A binder for this site on the Streptomyces anti-sigma factor antagonist has to handle two kinds of chemistry side by side. Leucines, alanines, cysteines and glycines form a mostly helical, nonpolar surface, while arginines, an asparagine and a histidine add positive charge and hydrogen-bonding groups. The problem is to cover the greasy part without leaving polar groups cut off from both water and partners.

The target sequence: MSKTRTRSVPHPTEQPVRGATVLELRGEVDLARVPSLSARLDTLTAHGQPDLILDLRHVSFIDCAGLGVLCRARNRTLARQGRLRLVSDSGRFLRVLRHAGLSGVFEVHPHLPAGPTLTTATG

The starting design, a 66-residue minibinder: PIEELISRLSSSSDPRERRLAALLRLFYEMKGIIDSPEERAEAIISFAKLEGIEDPEEFARIVLSL

The binder met the target mainly through its second helix, with help from its third. Each mutant was made from the best design so far and compared with it. All structures and binding effects here were predicted by a model, so experiments might show something different.

## Mutant 1: E29W/A43M

Binder E29, in helix 2, lay against target C71 and R72, forming a salt bridge with R72 and hydrogen bonds to N75. Binder A43, in helix 3, only grazed target A100. Swapping them for tryptophan and methionine was predicted to destabilize the complex severely, and no reliable bound arrangement emerged. Losing the glutamate's polar contacts is a plausible cause, though added bulk at either position could have contributed.

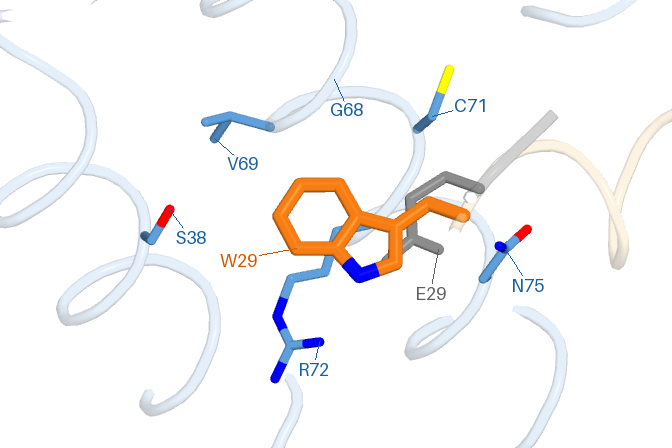
E29W is shown with target G68, C71, R72 and N75, with the old side chain in gray, the new one in orange and target residues in blue. The close-ups each come from a single predicted structure, whose polar contacts are dashed; only those that persist from model to model count as bonds in the text.

## Mutant 2: G32Q

Binder G32, in helix 2, had only marginal contact with target N75. With glutamine there, predicted binding improved, and the swap was kept. The new side chain rested against N75, probably covering surface that glycine could not reach. Glutamine also favors a helix more than glycine does.

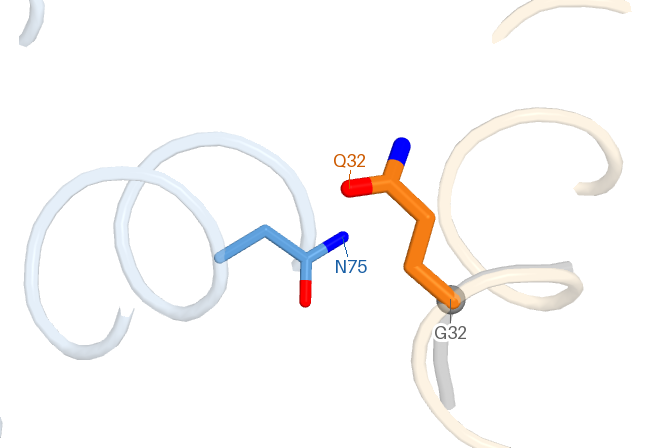
G32Q is shown beside target N75.

## Mutant 3: I33L

This swap put leucine in place of binder I33, which nestled among target C71, R74, N75 and V105. Predicted binding was reduced, so isoleucine stayed. Leucine touched the same residues, and binder E3 even gained a salt bridge with target R72. The contacts do not explain the loss, although isoleucine's branching may fit the spot more closely.

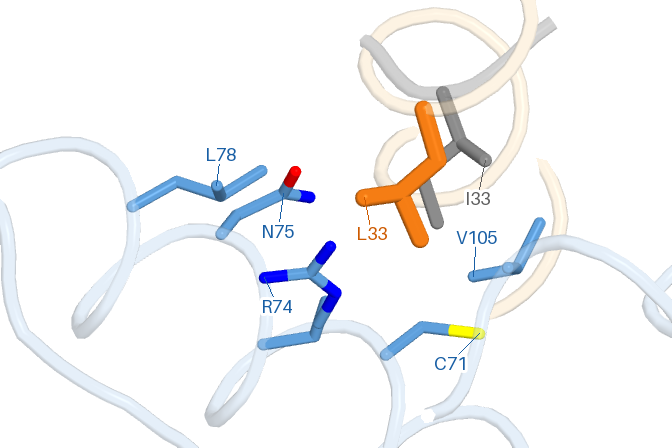
I33L is shown among target C71, R74, N75 and V105.

## Mutant 4: E29Q

Glutamine has nearly the shape of binder E29, the partner of target R72 and N75, but carries no charge. This swap alone sharply reduced predicted binding, leaving the binder without a dependable placement. An amide can still form hydrogen bonds but cannot form a salt bridge, which suggests that the charge pairing with R72 was central.

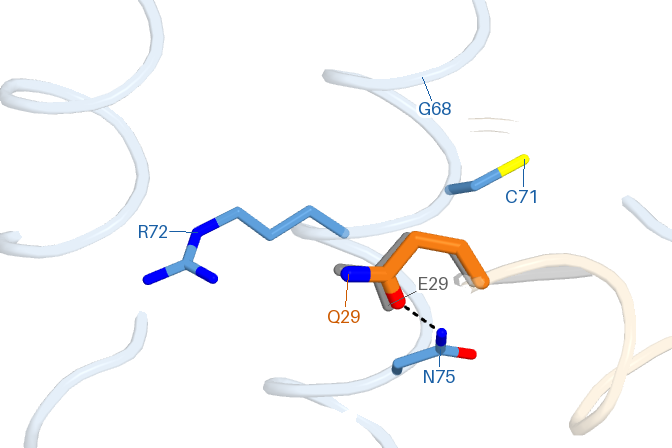
E29Q is shown with target G68, C71, R72 and N75.

## Mutant 5: Q32Y/E51V

Binder Q32 rested on target N75, while binder E51, in helix 3, just brushed target C64. Tyrosine and valine in their places were predicted to destabilize the complex greatly. Y32 only skimmed target R74 and N75, and V51 had no lasting contact. The rigid ring may have fitted less well than glutamine, or valine may have weakened helix 3.

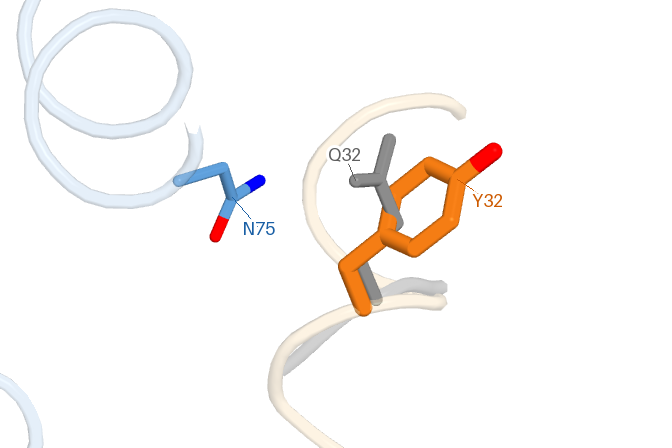
Q32Y is shown next to target N75.

## Mutant 6: E29Q/F47W

Here the swap that removed the charge facing target R72 was combined with tryptophan at binder F47, a helix 3 residue lying against target C64 and A100. Predicted binding fell steeply, and the model could not place the binder with confidence. E29Q had done as much alone, so the result says little about tryptophan.

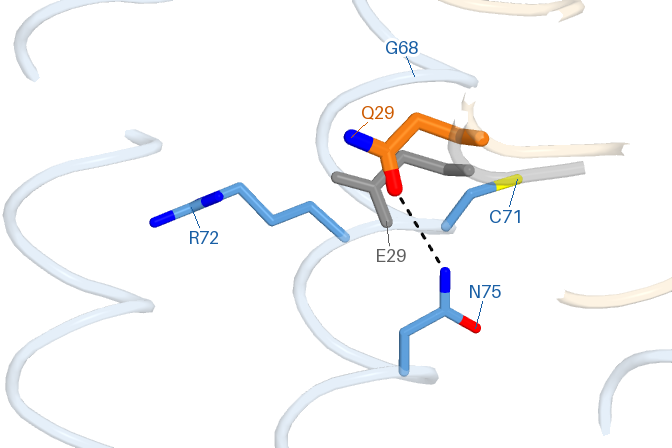
The E29Q swap of this pair is shown with target G68, C71, R72 and N75.

## Mutant 7: R18W

Binder R18, early in helix 2, made only glancing contact with target L31 in the best design so far. Tryptophan there reduced predicted binding. The ring did settle against L31, so the contacts leave the loss unexplained. One possibility is that this position is exposed enough to prefer a charged side chain.

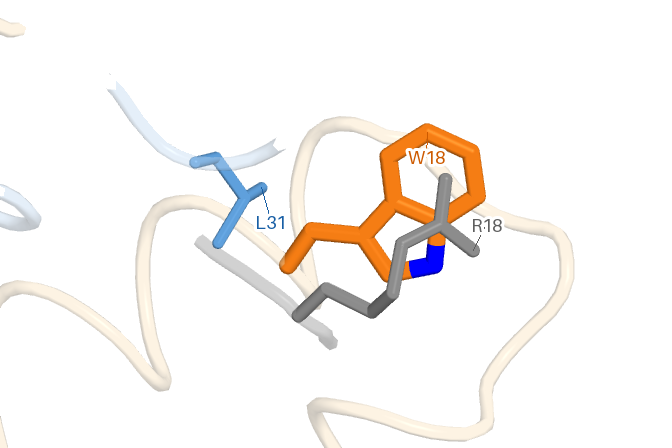
R18W is shown beside target L31.

## Mutant 8: A22F/S46T

Binder A22, in helix 2, sat against target A65, and binder S46, in helix 3, hydrogen-bonded to the backbone of target H99. Changing them to phenylalanine and threonine was predicted to be strongly destabilizing for the complex. No trustworthy binding geometry remained. A ring probably overfilled the space where two alanines had met, although threonine could also have disturbed the hydrogen bond.

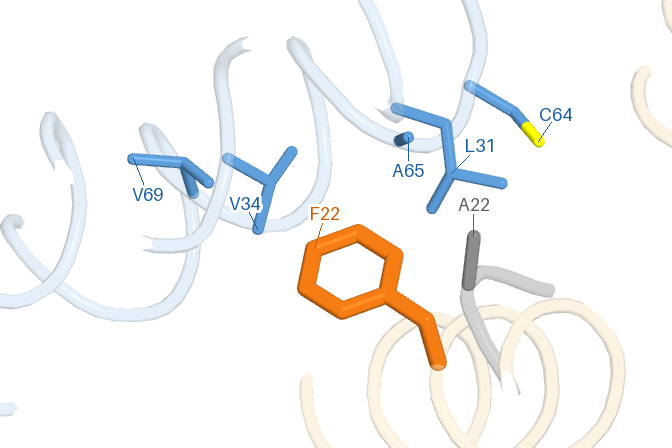
A22F is shown with target L31, V34, C64, A65 and V69.

## Mutant 9: R25L

Binder R25, in helix 2, touched target G68 while holding its positive charge near target R72. Predicted binding was reduced when leucine replaced it. L25 made no consistent target contact, though binder S46 and L50 now leaned on target H99. Arginine's reach to G68 may have been worth more than relief from charge repulsion.

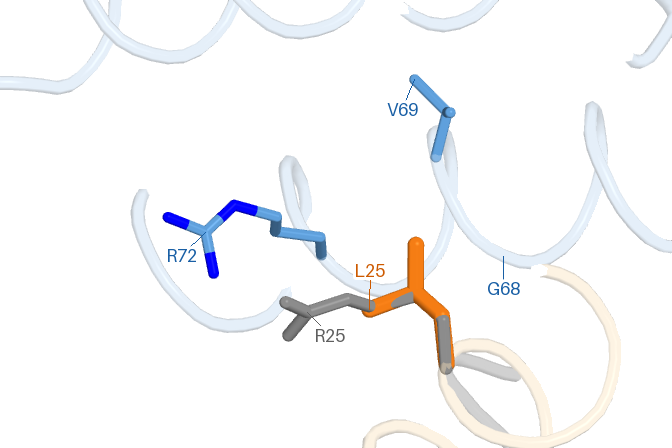
R25L is shown with target G68, V69 and R72.

## Mutant 10: Y28K/K31R

Binder Y28 and K31 both lay in helix 2 without any persistent target contact. Swapping them for lysine and arginine was predicted to stabilize the complex, and both swaps joined G32Q in the best design so far.

Neither new residue engaged the target, but binder R25 was no longer close to the like charge of target R72. Reduced repulsion may account for the gain, as may a steadier helix. Neither swap can be credited separately.

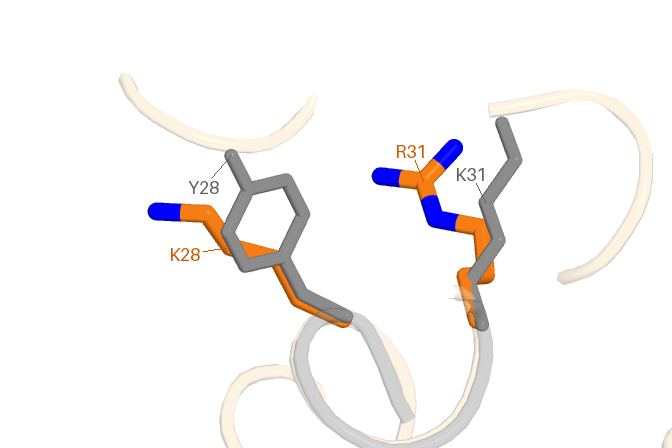
Y28K/K31R is shown on the binder, with no target residue near enough to draw.

## Mutant 11: A22K/S46A

Lysine replaced binder A22, the neighbor of target A65, and alanine replaced binder S46, which by now only brushed target H99. The pair greatly reduced predicted binding and gave no credible docked structure. As with A22F/S46T, crowding at position 22 is a likely cause. Both mutants also removed the serine, however, so the two positions cannot be disentangled.

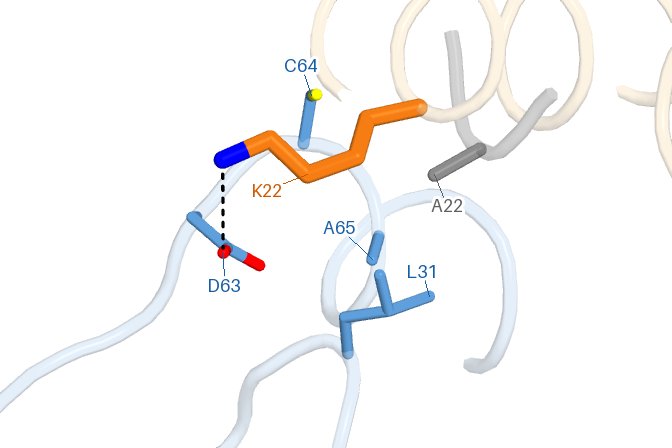
A22K is shown with target L31, D63, C64 and A65.

## Mutant 12: F47M

The ring of binder F47 contacted target C64 and A100. Methionine in its place improved predicted binding and was carried forward. M47 retained both contacts and added target H99. Its flexible, nonpolar chain probably followed this surface better than a flat ring could.

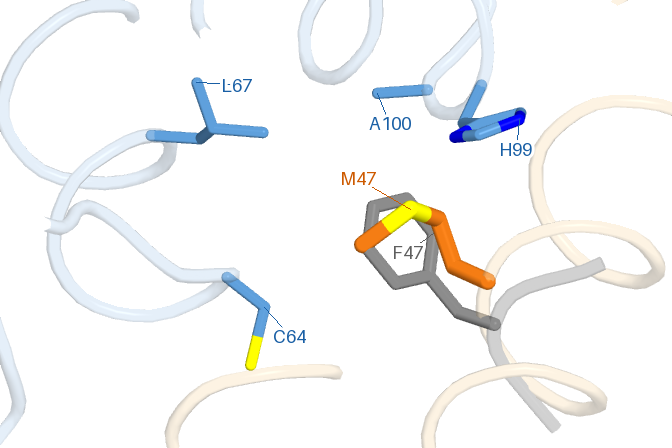
F47M is shown among target C64, L67, H99 and A100.

## Mutant 13: I53V/L64Q

These swaps shortened binder I53, in a loop, and made binder L64, in helix 4, polar. Neither residue had been in regular contact with the target. Predicted binding was essentially unchanged, and the pair was not kept. The replacements also stayed off the interface, which probably explains the neutral result.

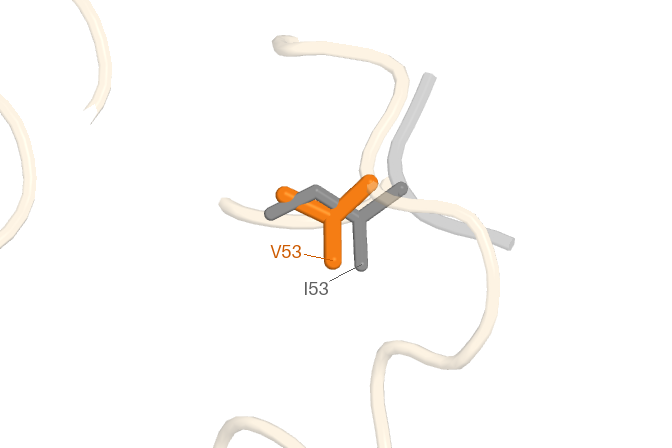
I53V is shown with no target residue within drawing range.

## Mutant 14: Q32M/E51G

Methionine took over from binder Q32, against target N75, and glycine from binder E51, at the fringe of target C64. Together they were predicted to destabilize the complex.

M32 still touched N75, while G51 had no stable target contact. Elsewhere, binder M30 lost target L102, binder M47 lost target H99, and binder K28 approached the like charge of target R72. Glycine may have loosened helix 3 and shifted the interface, or methionine may have been a poorer partner for a polar asparagine.

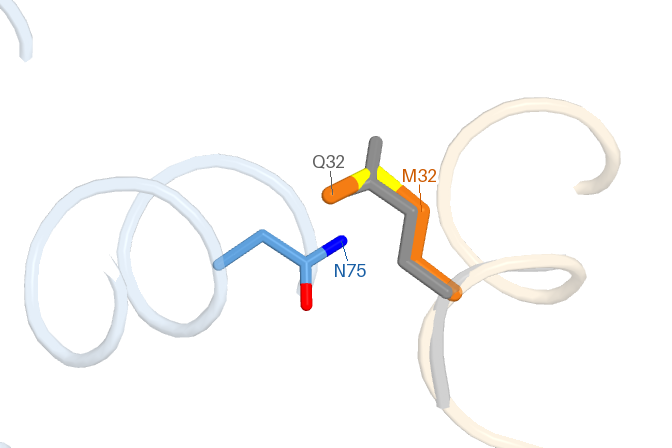
Q32M is shown beside target N75.

## Mutant 15: L9Y

Binder L9, in helix 1, had no sustained contact with the target. Tyrosine left predicted binding about the same, and leucine was retained. Y9 did not engage the target either, so its ring and hydroxyl presumably had little to add.

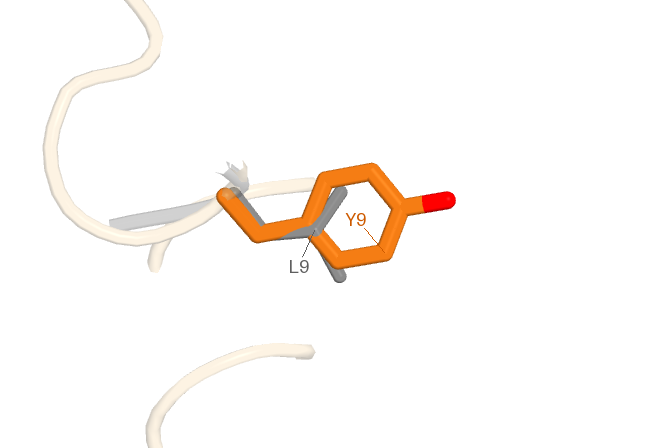
L9Y is shown on the binder, too far from the target for any of its residues to appear.

## Mutant 16: E29K/M30L

This mutant reversed the charge of binder E29, opposite target R72, and put leucine at binder M30, which touched target L102. The predicted reduction in binding was large.

K29 lay along target G68, C71 and R72, but without the salt bridge or the hydrogen bonds to N75. L30 still reached L102. Other contacts shifted: binder Q32 traded packing for a hydrogen bond with target N75, binder I34 and A43 picked up target G101 and A100, and binder L26 and I33 lost target G68 and R74. Placing a positive charge beside R72 is the likeliest cause, in keeping with E29Q, though M30L was never tested alone.

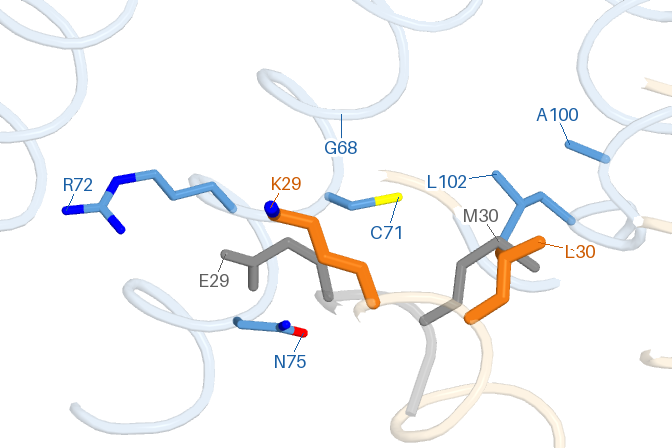
E29K/M30L is shown with target G68, C71, R72, N75, A100 and L102.

## Mutant 17: I53V

The loop swap at binder I53, which lay off the interface, was now made alone. Predicted binding stayed about level, and the swap was not adopted. V53 remained out of steady contact. Binder M47 gained target L67, and binder E51 hydrogen-bonded to the backbone of target C64, but E51 also neared the negative target D63, and binder M30 lost target L102. These shifts may have offset one another.

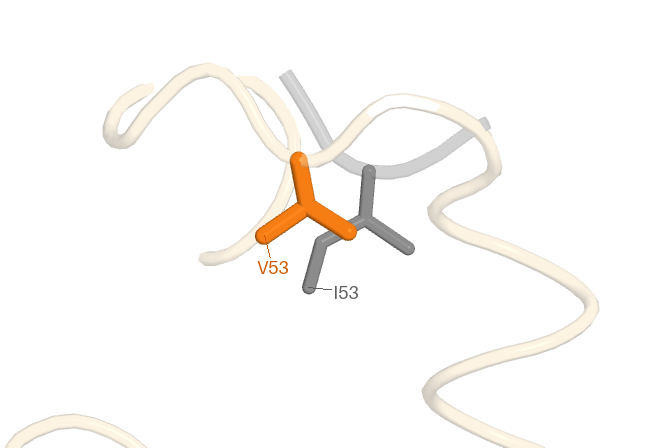
The lone I53V swap is shown, with no target residue close enough to include.

## What this target wants from a binder

The best design overall was mutant 12, carrying G32Q/Y28K/K31R/F47M. Its predicted binding was greatly improved over the start, and its interface was modelled with confidence.

The final sequence: PIEELISRLSSSSDPRERRLAALLRLFKEMRQIIDSPEERAEAIISMAKLEGIEDPEEFARIVLSL

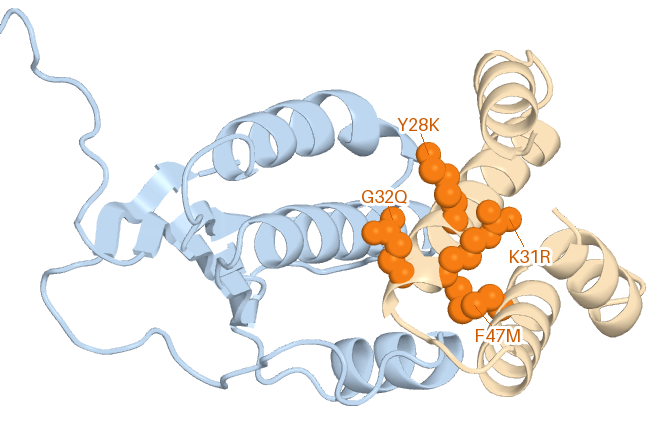
The final complex is shown with the target in pale blue, the binder in pale orange and the side chains that differ from the start as orange spheres.

The predictions favor a nonpolar helix face with well-placed polar partners. In the final design, binder A22 met target A65, binder L23 and L26 together covered target C64, L67 and G68, and binder M30 reached target L102. L23 and L26 were never varied, so their role is inferred from contacts alone. The clearest preference was for glutamate at binder position 29, pairing with target R72 and hydrogen-bonding to N75. Every mutant that replaced it had far weaker predicted binding.

Around that glutamate, the predictions favor glutamine at binder position 32, against target N75, and isoleucine over leucine at 33. On helix 3, they favor a flexible methionine at 47, across target C64, H99 and A100. A small alanine at binder position 22 and a serine at 46, bonded to the backbone of target H99, also look worth keeping, though they were only changed together.

The predictions argue against a neutral or positive residue at binder position 29, against the hydrophobic swaps R18W and R25L, and probably against bulk at 22. Swaps away from the interface were mostly neutral, but Y28K/K31R suggests that residues on the binding helix can matter even without touching the target.